Fitting an antibody to a Fis family transcriptional regulator

How do you grip a helical surface where acidic side chains sit right beside greasy ones? The nonpolar patches gain from being covered, but a carboxylate taken out of water needs a polar partner. That is the problem posed by our target, a Fis family transcriptional regulator from Alteromonadaceae.

Here is the target: MSEKKLIEALTAVCEWAKSESVGFEWLTHEGHWRRPEIIAVFKTEKQKSGALSTNWNQAFEHELDNVCSELKVHIKRVCYDSEQACSAQSNGNWERHLKRRAFH

And here is our starting antibody Fv: VH: QVQLVQSGAEVKKPGASVKVSCKASGYTDRLYRIHWVRQAPGQGLEWMGRIYIVLGIAKYAPRLQDRVTMTRDTSTSTVYMELSSLRSEDTAVYYCARVVPRYNGSEFYWGQGTTVTVSS VL: DVVMTQSPLSLPVTLGQPASISCKSSQSIVDSYGKTLLNWFQQRPGQSPRRLIYEVSKRDSGVPDRFSGSGSGTDFTLKISRVEAEDVGVYYCMQDLENLFTFGQGTRLEIK

Predicted complex (target, then binder):
Amino acid sequence: MSEKKLIEALTAVCEWAKSESVGFEWLTHEGHWRRPEIIAVFKTEKQKSGALSTNWNQAFEHELDNVCSELKVHIKRVCYDSEQACSAQSNGNWERHLKRRAFH
Amino acid sequence: QVQLVQSGAEVKKPGASVKVSCKASGYTDRLYRIHWVRQAPGQGLEWMGRIYIVLGIAKYAPRLQDRVTMTRDTSTSTVYMELSSLRSEDTAVYYCARVVPRYNGSEFYWGQGTTVTVSS
Amino acid sequence: DVVMTQSPLSLPVTLGQPASISCKSSQSIVDSYGKTLLNWFQQRPGQSPRRLIYEVSKRDSGVPDRFSGSGSGTDFTLKISRVEAEDVGVYYCMQDLENLFTFGQGTRLEIK
Repeated sequence: MSEKKLIEALTAVCEWAKSESVGFEWLTHEGHWRRPEIIAVFKTEKQKSGALSTNWNQAFEHELDNVCSELKVHIKRVCYDSEQACSAQSNGNWERHLKRRAFH
Repeated sequence: QVQLVQSGAEVKKPGASVKVSCKASGYTDRLYRIHWVRQAPGQGLEWMGRIYIVLGIAKYAPRLQDRVTMTRDTSTSTVYMELSSLRSEDTAVYYCARVVPRYNGSEFYWGQGTTVTVSS
Repeated sequence: DVVMTQSPLSLPVTLGQPASISCKSSQSIVDSYGKTLLNWFQQRPGQSPRRLIYEVSKRDSGVPDRFSGSGSGTDFTLKISRVEAEDVGVYYCMQDLENLFTFGQGTRLEIK
């Protein structure tokens, strides 16, 4: 299996998550592709908090696990964030924003 | 609205192969699974296998794994199930079933079924 | 491999009376999220199956509230509080742990 297949699978999960109309925008992966960290991004903090309070994240993580297990990929962890938080804390710069997560 | 439309009935001789199609409509995302389940006359439901559409990766019931192949065409949202070396006991209605993840559970849809008759 | 065993296999019921169908799994069907992946399907004569219940007790969309599911461990039950003529058919339990299906043998419900 290759990282290209992982990217294709994650793109499909992203398309599904956007179709759920919970404010999900996009996702990315970091670290080694066989043990990735997933960052899932919502439009707003309110939408993120709403999705988490209703356990929507469990459905999202279940689908991630489903596709990743077919590729023998073991997700290290899933982190949740928002465009709103990135704008407020990092001036919309996601590279900077993601580095800040590592120190807090 | 999600619909599954299967190909038409087939009559085959022992030793031949059959390829049944299952076309999904009313859905645009690719994160779903298609399962194949068959039912011989007067019998219960037998799971044959499933395929992930996005990856094209299939897993088969052990009893059938030597004879069944599942494939997909993402451009047409169509899945195929091919069963080779047909025997009379393969006479059955073949169903595709789509499992689509949803926020609170999943959506489970069945095709209309495809009758495959194996007789000499 | 998981084996799903239903009882009874034939269930004649008087209209308006309750019905109960048992299903046992040969091993745990709990996923890594703690969810018990037990489903109930109905197949009316001449029709494709329809899911009634998922995760032991959750009714699928459009399923009447006279259908209820319960159970724990490896023992599960489908109940129909008041059987109606449209409930005639075969009922299957099914486990889908790791997206692999195993069906019970089916229970044929008939109006006597």

Every structure and binding outcome I describe is computed rather than measured. Binder residues carry HC or LC, for heavy or light chain, and are numbered sequentially along each chain. Unlabelled residues are the target's.

We begin with R to K at HC position 30, P to R at HC position 101 and Y to F at LC position 33. According to the prediction, this variant holds the target far worse than the start. The original residues supply a salt bridge to E15, packing against W16 and a hydrogen bond to D65, respectively. No reliable pose emerges afterward, so we cannot assign blame.

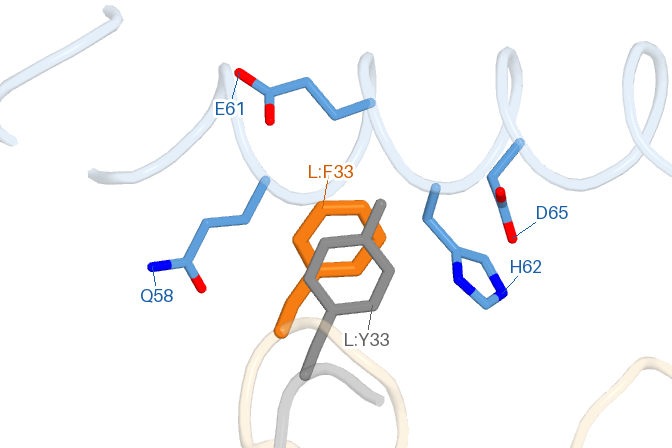
Y to F at LC position 33, old side chain gray and new orange, with target Q58, E61, H62 and D65 in blue. Dashes in these pictures mark polar contacts in a single prediction; the text follows the consensus of the predictions, so the two can differ.

Upon R to L at HC position 30 and P to N at HC position 101, the complex is predicted to form about as readily. The asparagine hydrogen-bonds to E63, perhaps offsetting lost salt bridges to E15 and E63. We keep the start.

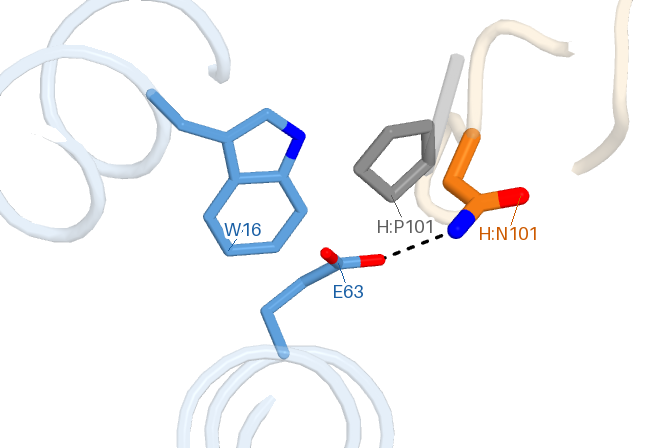
P to N at HC position 101, with target W16 and E63.

Now take R to Y at HC position 33, in CDR-H1. Predicted binding improves, making this the best design so far. Arginine pairs with E63, whereas tyrosine lies against E70 and hydrogen-bonds to it. A ring with a hydroxyl can both cover and satisfy a glutamate, which may explain the gain, though neighboring contacts also rearrange.

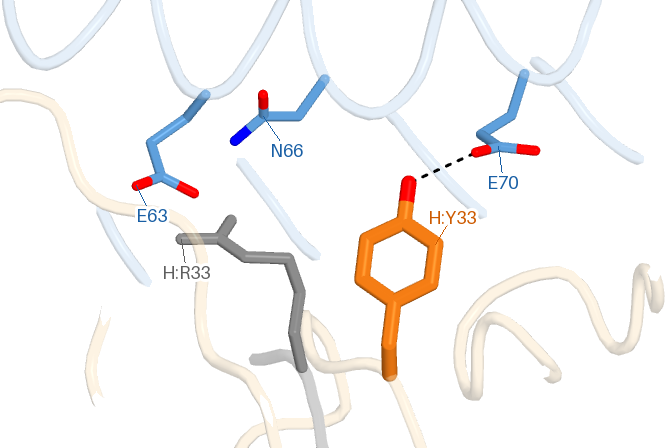
R to Y at HC position 33, with target E63, N66 and E70.

On that background come D to N at HC position 29, S to K at LC position 32 and Y to F at LC position 33. The computed verdict is better, and all three carry forward. The lysine adds a salt bridge to D65, while phenylalanine gives up a hydrogen bond there but still covers H62 and D65. HC N29 has no lasting contact. This variant alone cannot divide the credit.

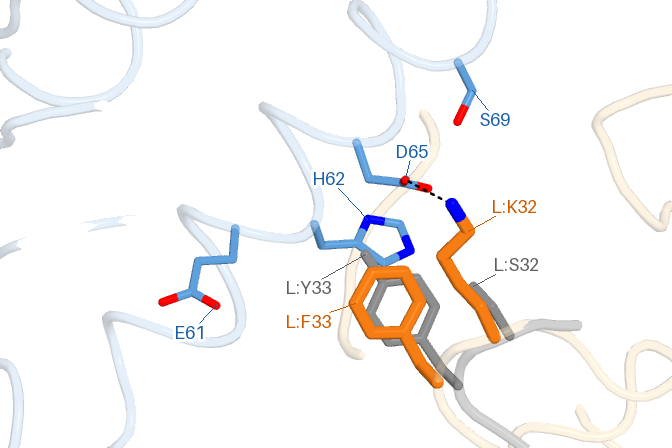
S to K at LC position 32 and Y to F at LC position 33, with target E61, H62 and D65.

The modelled effect of R to K at HC position 30 with L to R at HC position 55 is severely detrimental. The salt bridge from HC R30, now to E8, disappears. HC R55 keeps touching L71 but loses leucine's backbone hydrogen bond to K5, and the pose shifts. Charge may suit that partly nonpolar spot poorly.

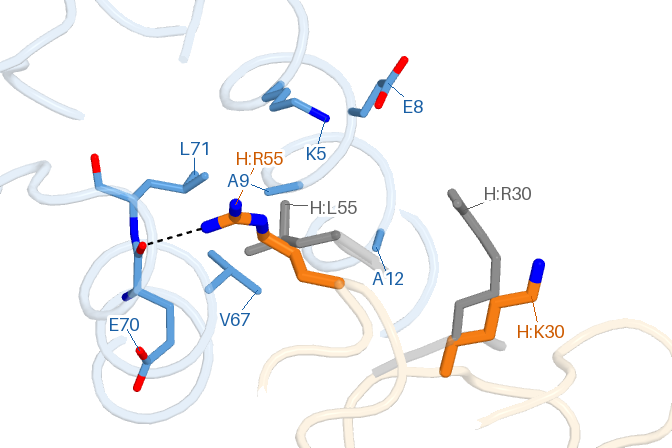
R to K at HC position 30 and L to R at HC position 55, with target K5, E8, E70 and L71.

With V to F at HC position 54, in CDR-H2, expected binding gets neither stronger nor weaker. Valine only grazes the target, while the ring rests on K5, E8 and A9. Neighbors lose packing on V13 and N66, possibly cancelling the benefit.

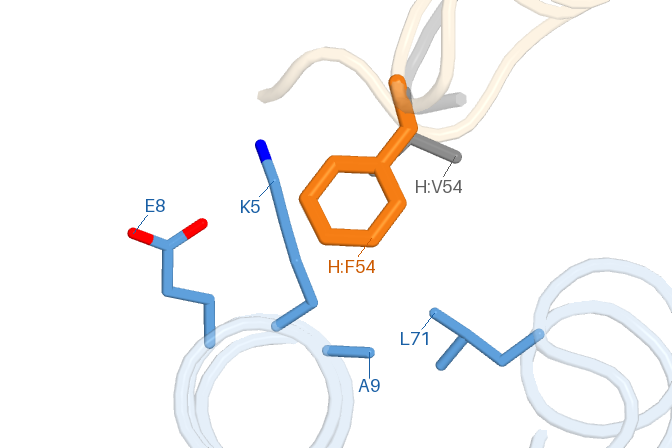
V to F at HC position 54, the old binder overlaid on the new pose, with target K5, E8 and A9.

Next are K to Y at HC position 59 and Y to L at HC position 103. The prediction gives this pair a poorer hold. The first edit removes only a glancing contact with E70. The second, in CDR-H3, loses a hydrogen bond to Q58 and packing on A59, which seems the likelier cost.

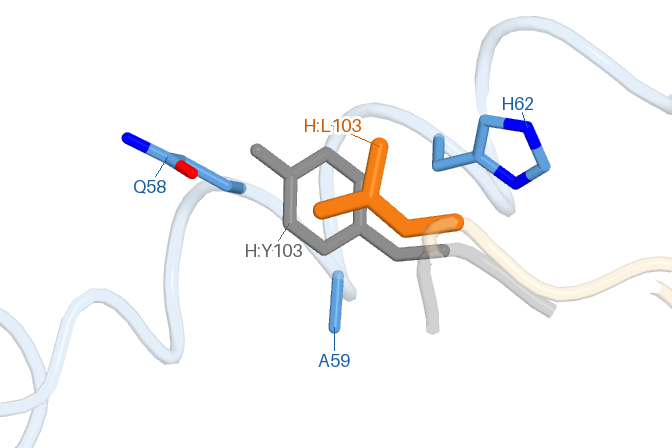
Y to L at HC position 103, with target Q58, A59 and H62.

Upon L to W at HC position 55, the modelled complex forms far less readily. Leucine nestles against E70 and L71, but with tryptophan the binder cannot be placed reliably. I infer that the indole is too bulky here.

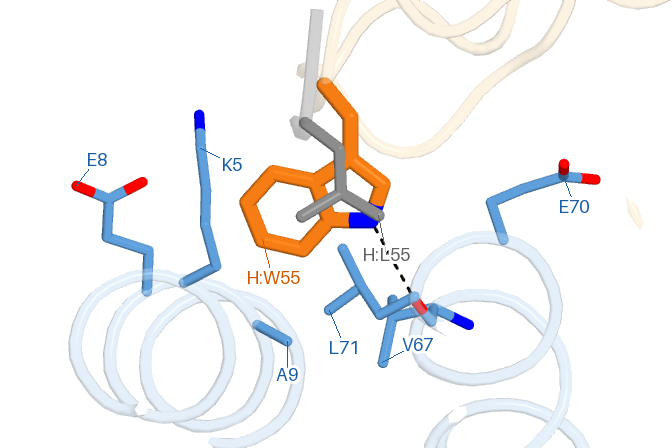
L to W at HC position 55, with target K5, A9, E70 and L71.

What about L to I at HC position 55? Relative to the best design so far, predicted binding is essentially unchanged. Isoleucine preserves the K5 backbone bond and the packing on E70 and L71, as its similar size would suggest. Leucine stays.

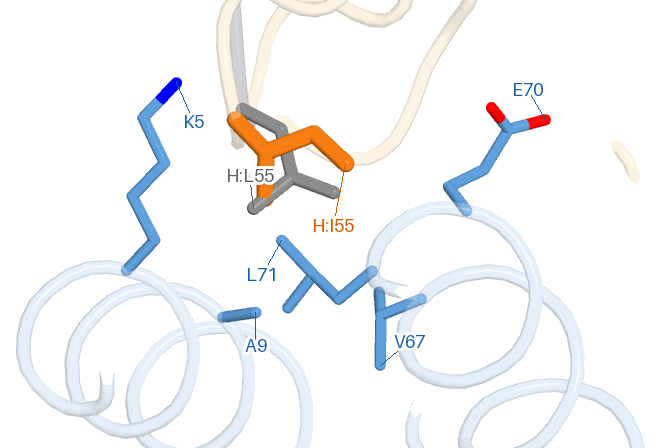
L to I at HC position 55, with target K5, E70 and L71.

Now consider three HC edits: L to P at position 31, P to E at position 101 and R to S at position 102. The computed result is worse. HC P31 still covers A12, V13 and W16, but the CDR-H3 edits lose the N66 contacts and the E63 salt bridge, and the pose moves. A more negative loop plausibly suits this acidic helix badly.

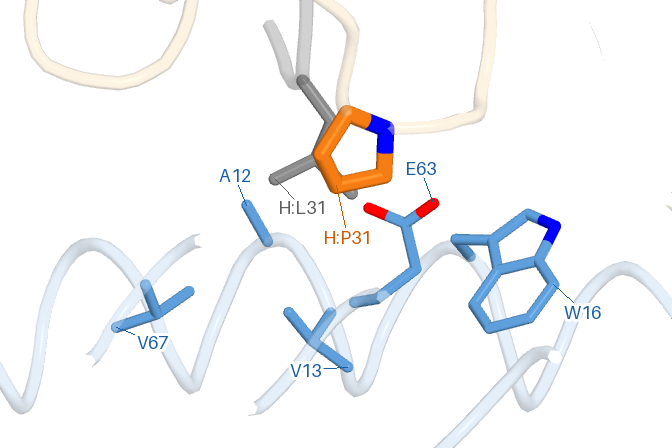
L to P at HC position 31, with target A12, V13 and W16.

The predicted effect of K to S at LC position 32, a reversion, is roughly neutral. The D65 salt bridge goes at little cost, suggesting that the earlier gain owes more to HC N29, LC F33 or both. We retain the lysine.

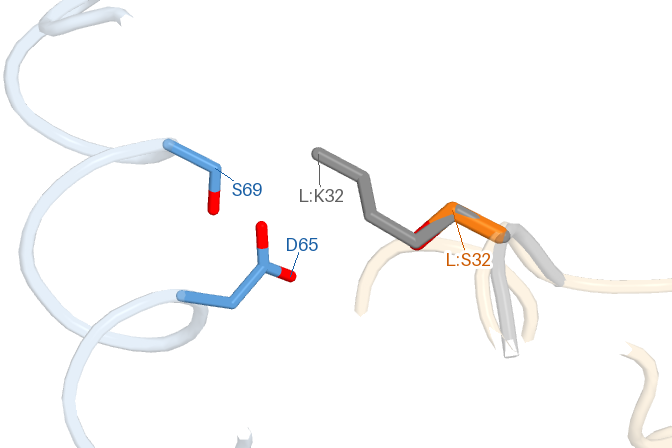
K to S at LC position 32, with target D65 and S69.

The expected effect of R to Y at HC position 102 is weaker binding. Arginine pairs with E63, while tyrosine merely brushes W16, H62 and E63. This single edit suggests that a long, positive side chain fits here.

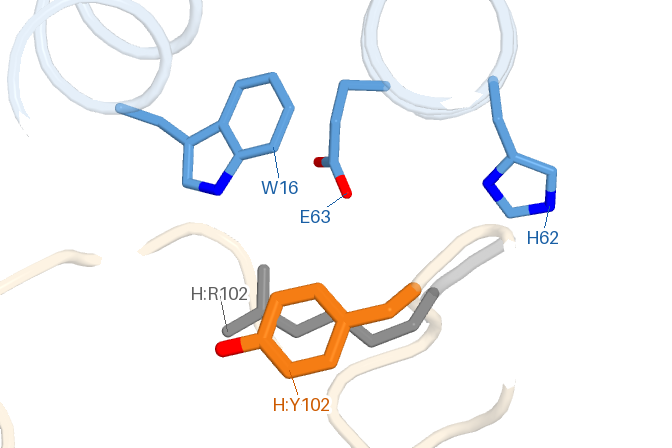
R to Y at HC position 102, with target W16, H62 and E63.

According to the prediction, Y to R at HC position 33 with R to L at HC position 102 loosens the hold. Tyrosine's hydrogen bond to E70 and arginine's bridge to E63 both vanish, and the replacements hardly reach the target. Moving the charge to another loop apparently does not compensate.

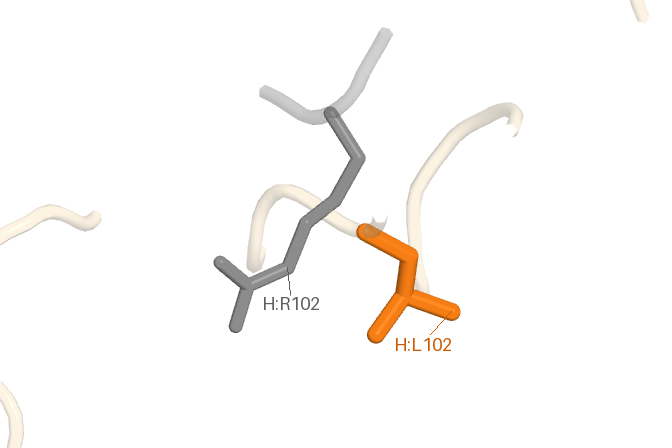
R to L at HC position 102, the old binder overlaid on the new pose, with no target residue near enough to draw.

Upon the HC edits R to K at position 30, Y to A at position 33 and L to W at position 55, the complex is predicted to form far less readily. The old residues engage E8, E70, K5 and L71, and there is no trustworthy new pose to compare. Tryptophan is a suspect, given its effect alone.

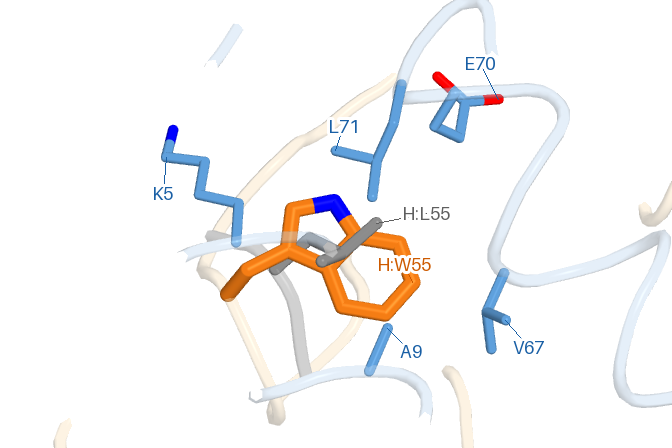
L to W at HC position 55, with target K5, V67, E70 and L71.

Now take R to K at HC position 30 with P to R at HC position 101. Predicted binding improves, and we keep both. The E8 salt bridge is lost, the backbone hydrogen bond at HC position 101 moves from N66 to H62, and HC R102 settles against W16. Removing proline may let the loop sit better, though neither edit is isolated. Both also appear in our first variant, so context seems to matter.

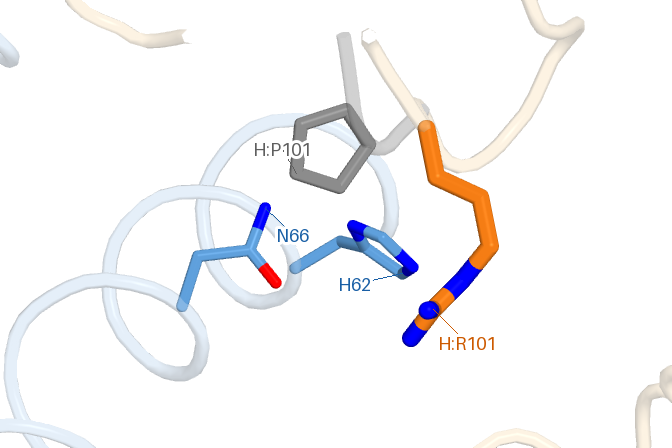
P to R at HC position 101, with target H62 and N66.

Against this new best design so far, we compare the HC edits I to T at position 57, Y to F at position 103 and S to L at position 106. The computed outcome is worse. Threonine gains a hydrogen bond to E70, but HC Y33 loses its hold there. Phenylalanine keeps A59 while releasing Q58 and H62, and leucine finds no partner.

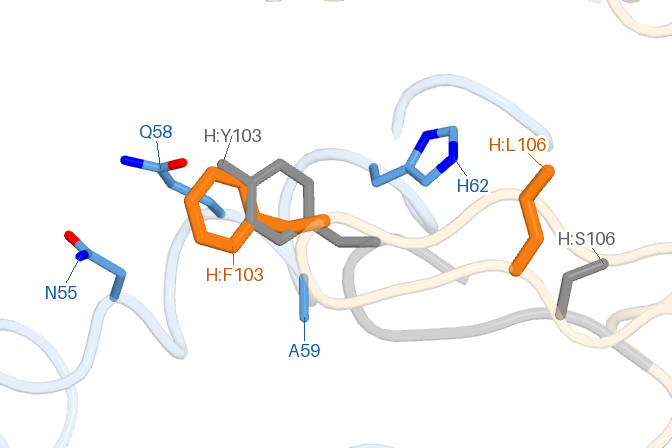
Y to F at HC position 103 and S to L at HC position 106, with target Q58, A59 and H62.

The modelled effect of S to L at HC position 106 with F to W at LC position 101 is about neutral, and neither is kept. Neither position steadily touches the target, before or after. Elsewhere HC R102 loses W16 and E63, perhaps balanced by new packing on A9, A59 and N66.

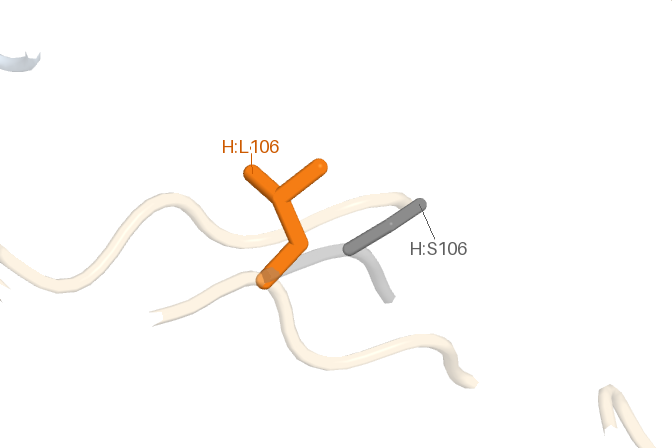
S to L at HC position 106, with no target residue near enough to draw.

The overall best carries HC N29, K30, Y33 and R101, together with LC K32 and F33. It has a confidently modelled interface and is predicted to bind far better than the start.

Its sequence is: VH: QVQLVQSGAEVKKPGASVKVSCKASGYTNKLYYIHWVRQAPGQGLEWMGRIYIVLGIAKYAPRLQDRVTMTRDTSTSTVYMELSSLRSEDTAVYYCARVVRRYNGSEFYWGQGTTVTVSS VL: DVVMTQSPLSLPVTLGQPASISCKSSQSIVDKFGKTLLNWFQQRPGQSPRRLIYEVSKRDSGVPDRFSGSGSGTDFTLKISRVEAEDVGVYYCMQDLENLFTFGQGTRLEIK

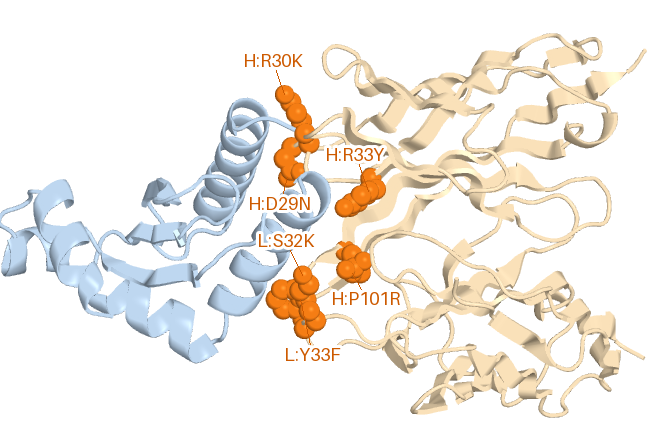
The whole final complex, target pale blue and binder pale orange, with side chains that differ from the start as orange spheres.

So what does this target want? Around E70, the predictions favor tyrosine at HC position 33, alongside a salt bridge from HC R50 and packing from HC Y52. They favor leucine or isoleucine at HC position 55, against L71, while HC L31 covers A12, V13 and W16. In CDR-H3 they favor arginine at HC position 102, near E63, tyrosine at HC position 103, across Q58, A59 and H62, and, in this background, HC R101 introduced together with HC K30. The ring of LC F33 covers H62 and D65, where the neighboring salt bridge looks optional. The models argue against tryptophan, and probably arginine, at HC position 55, and against making CDR-H3 more negative or assuming that an edit behaves alike in every background.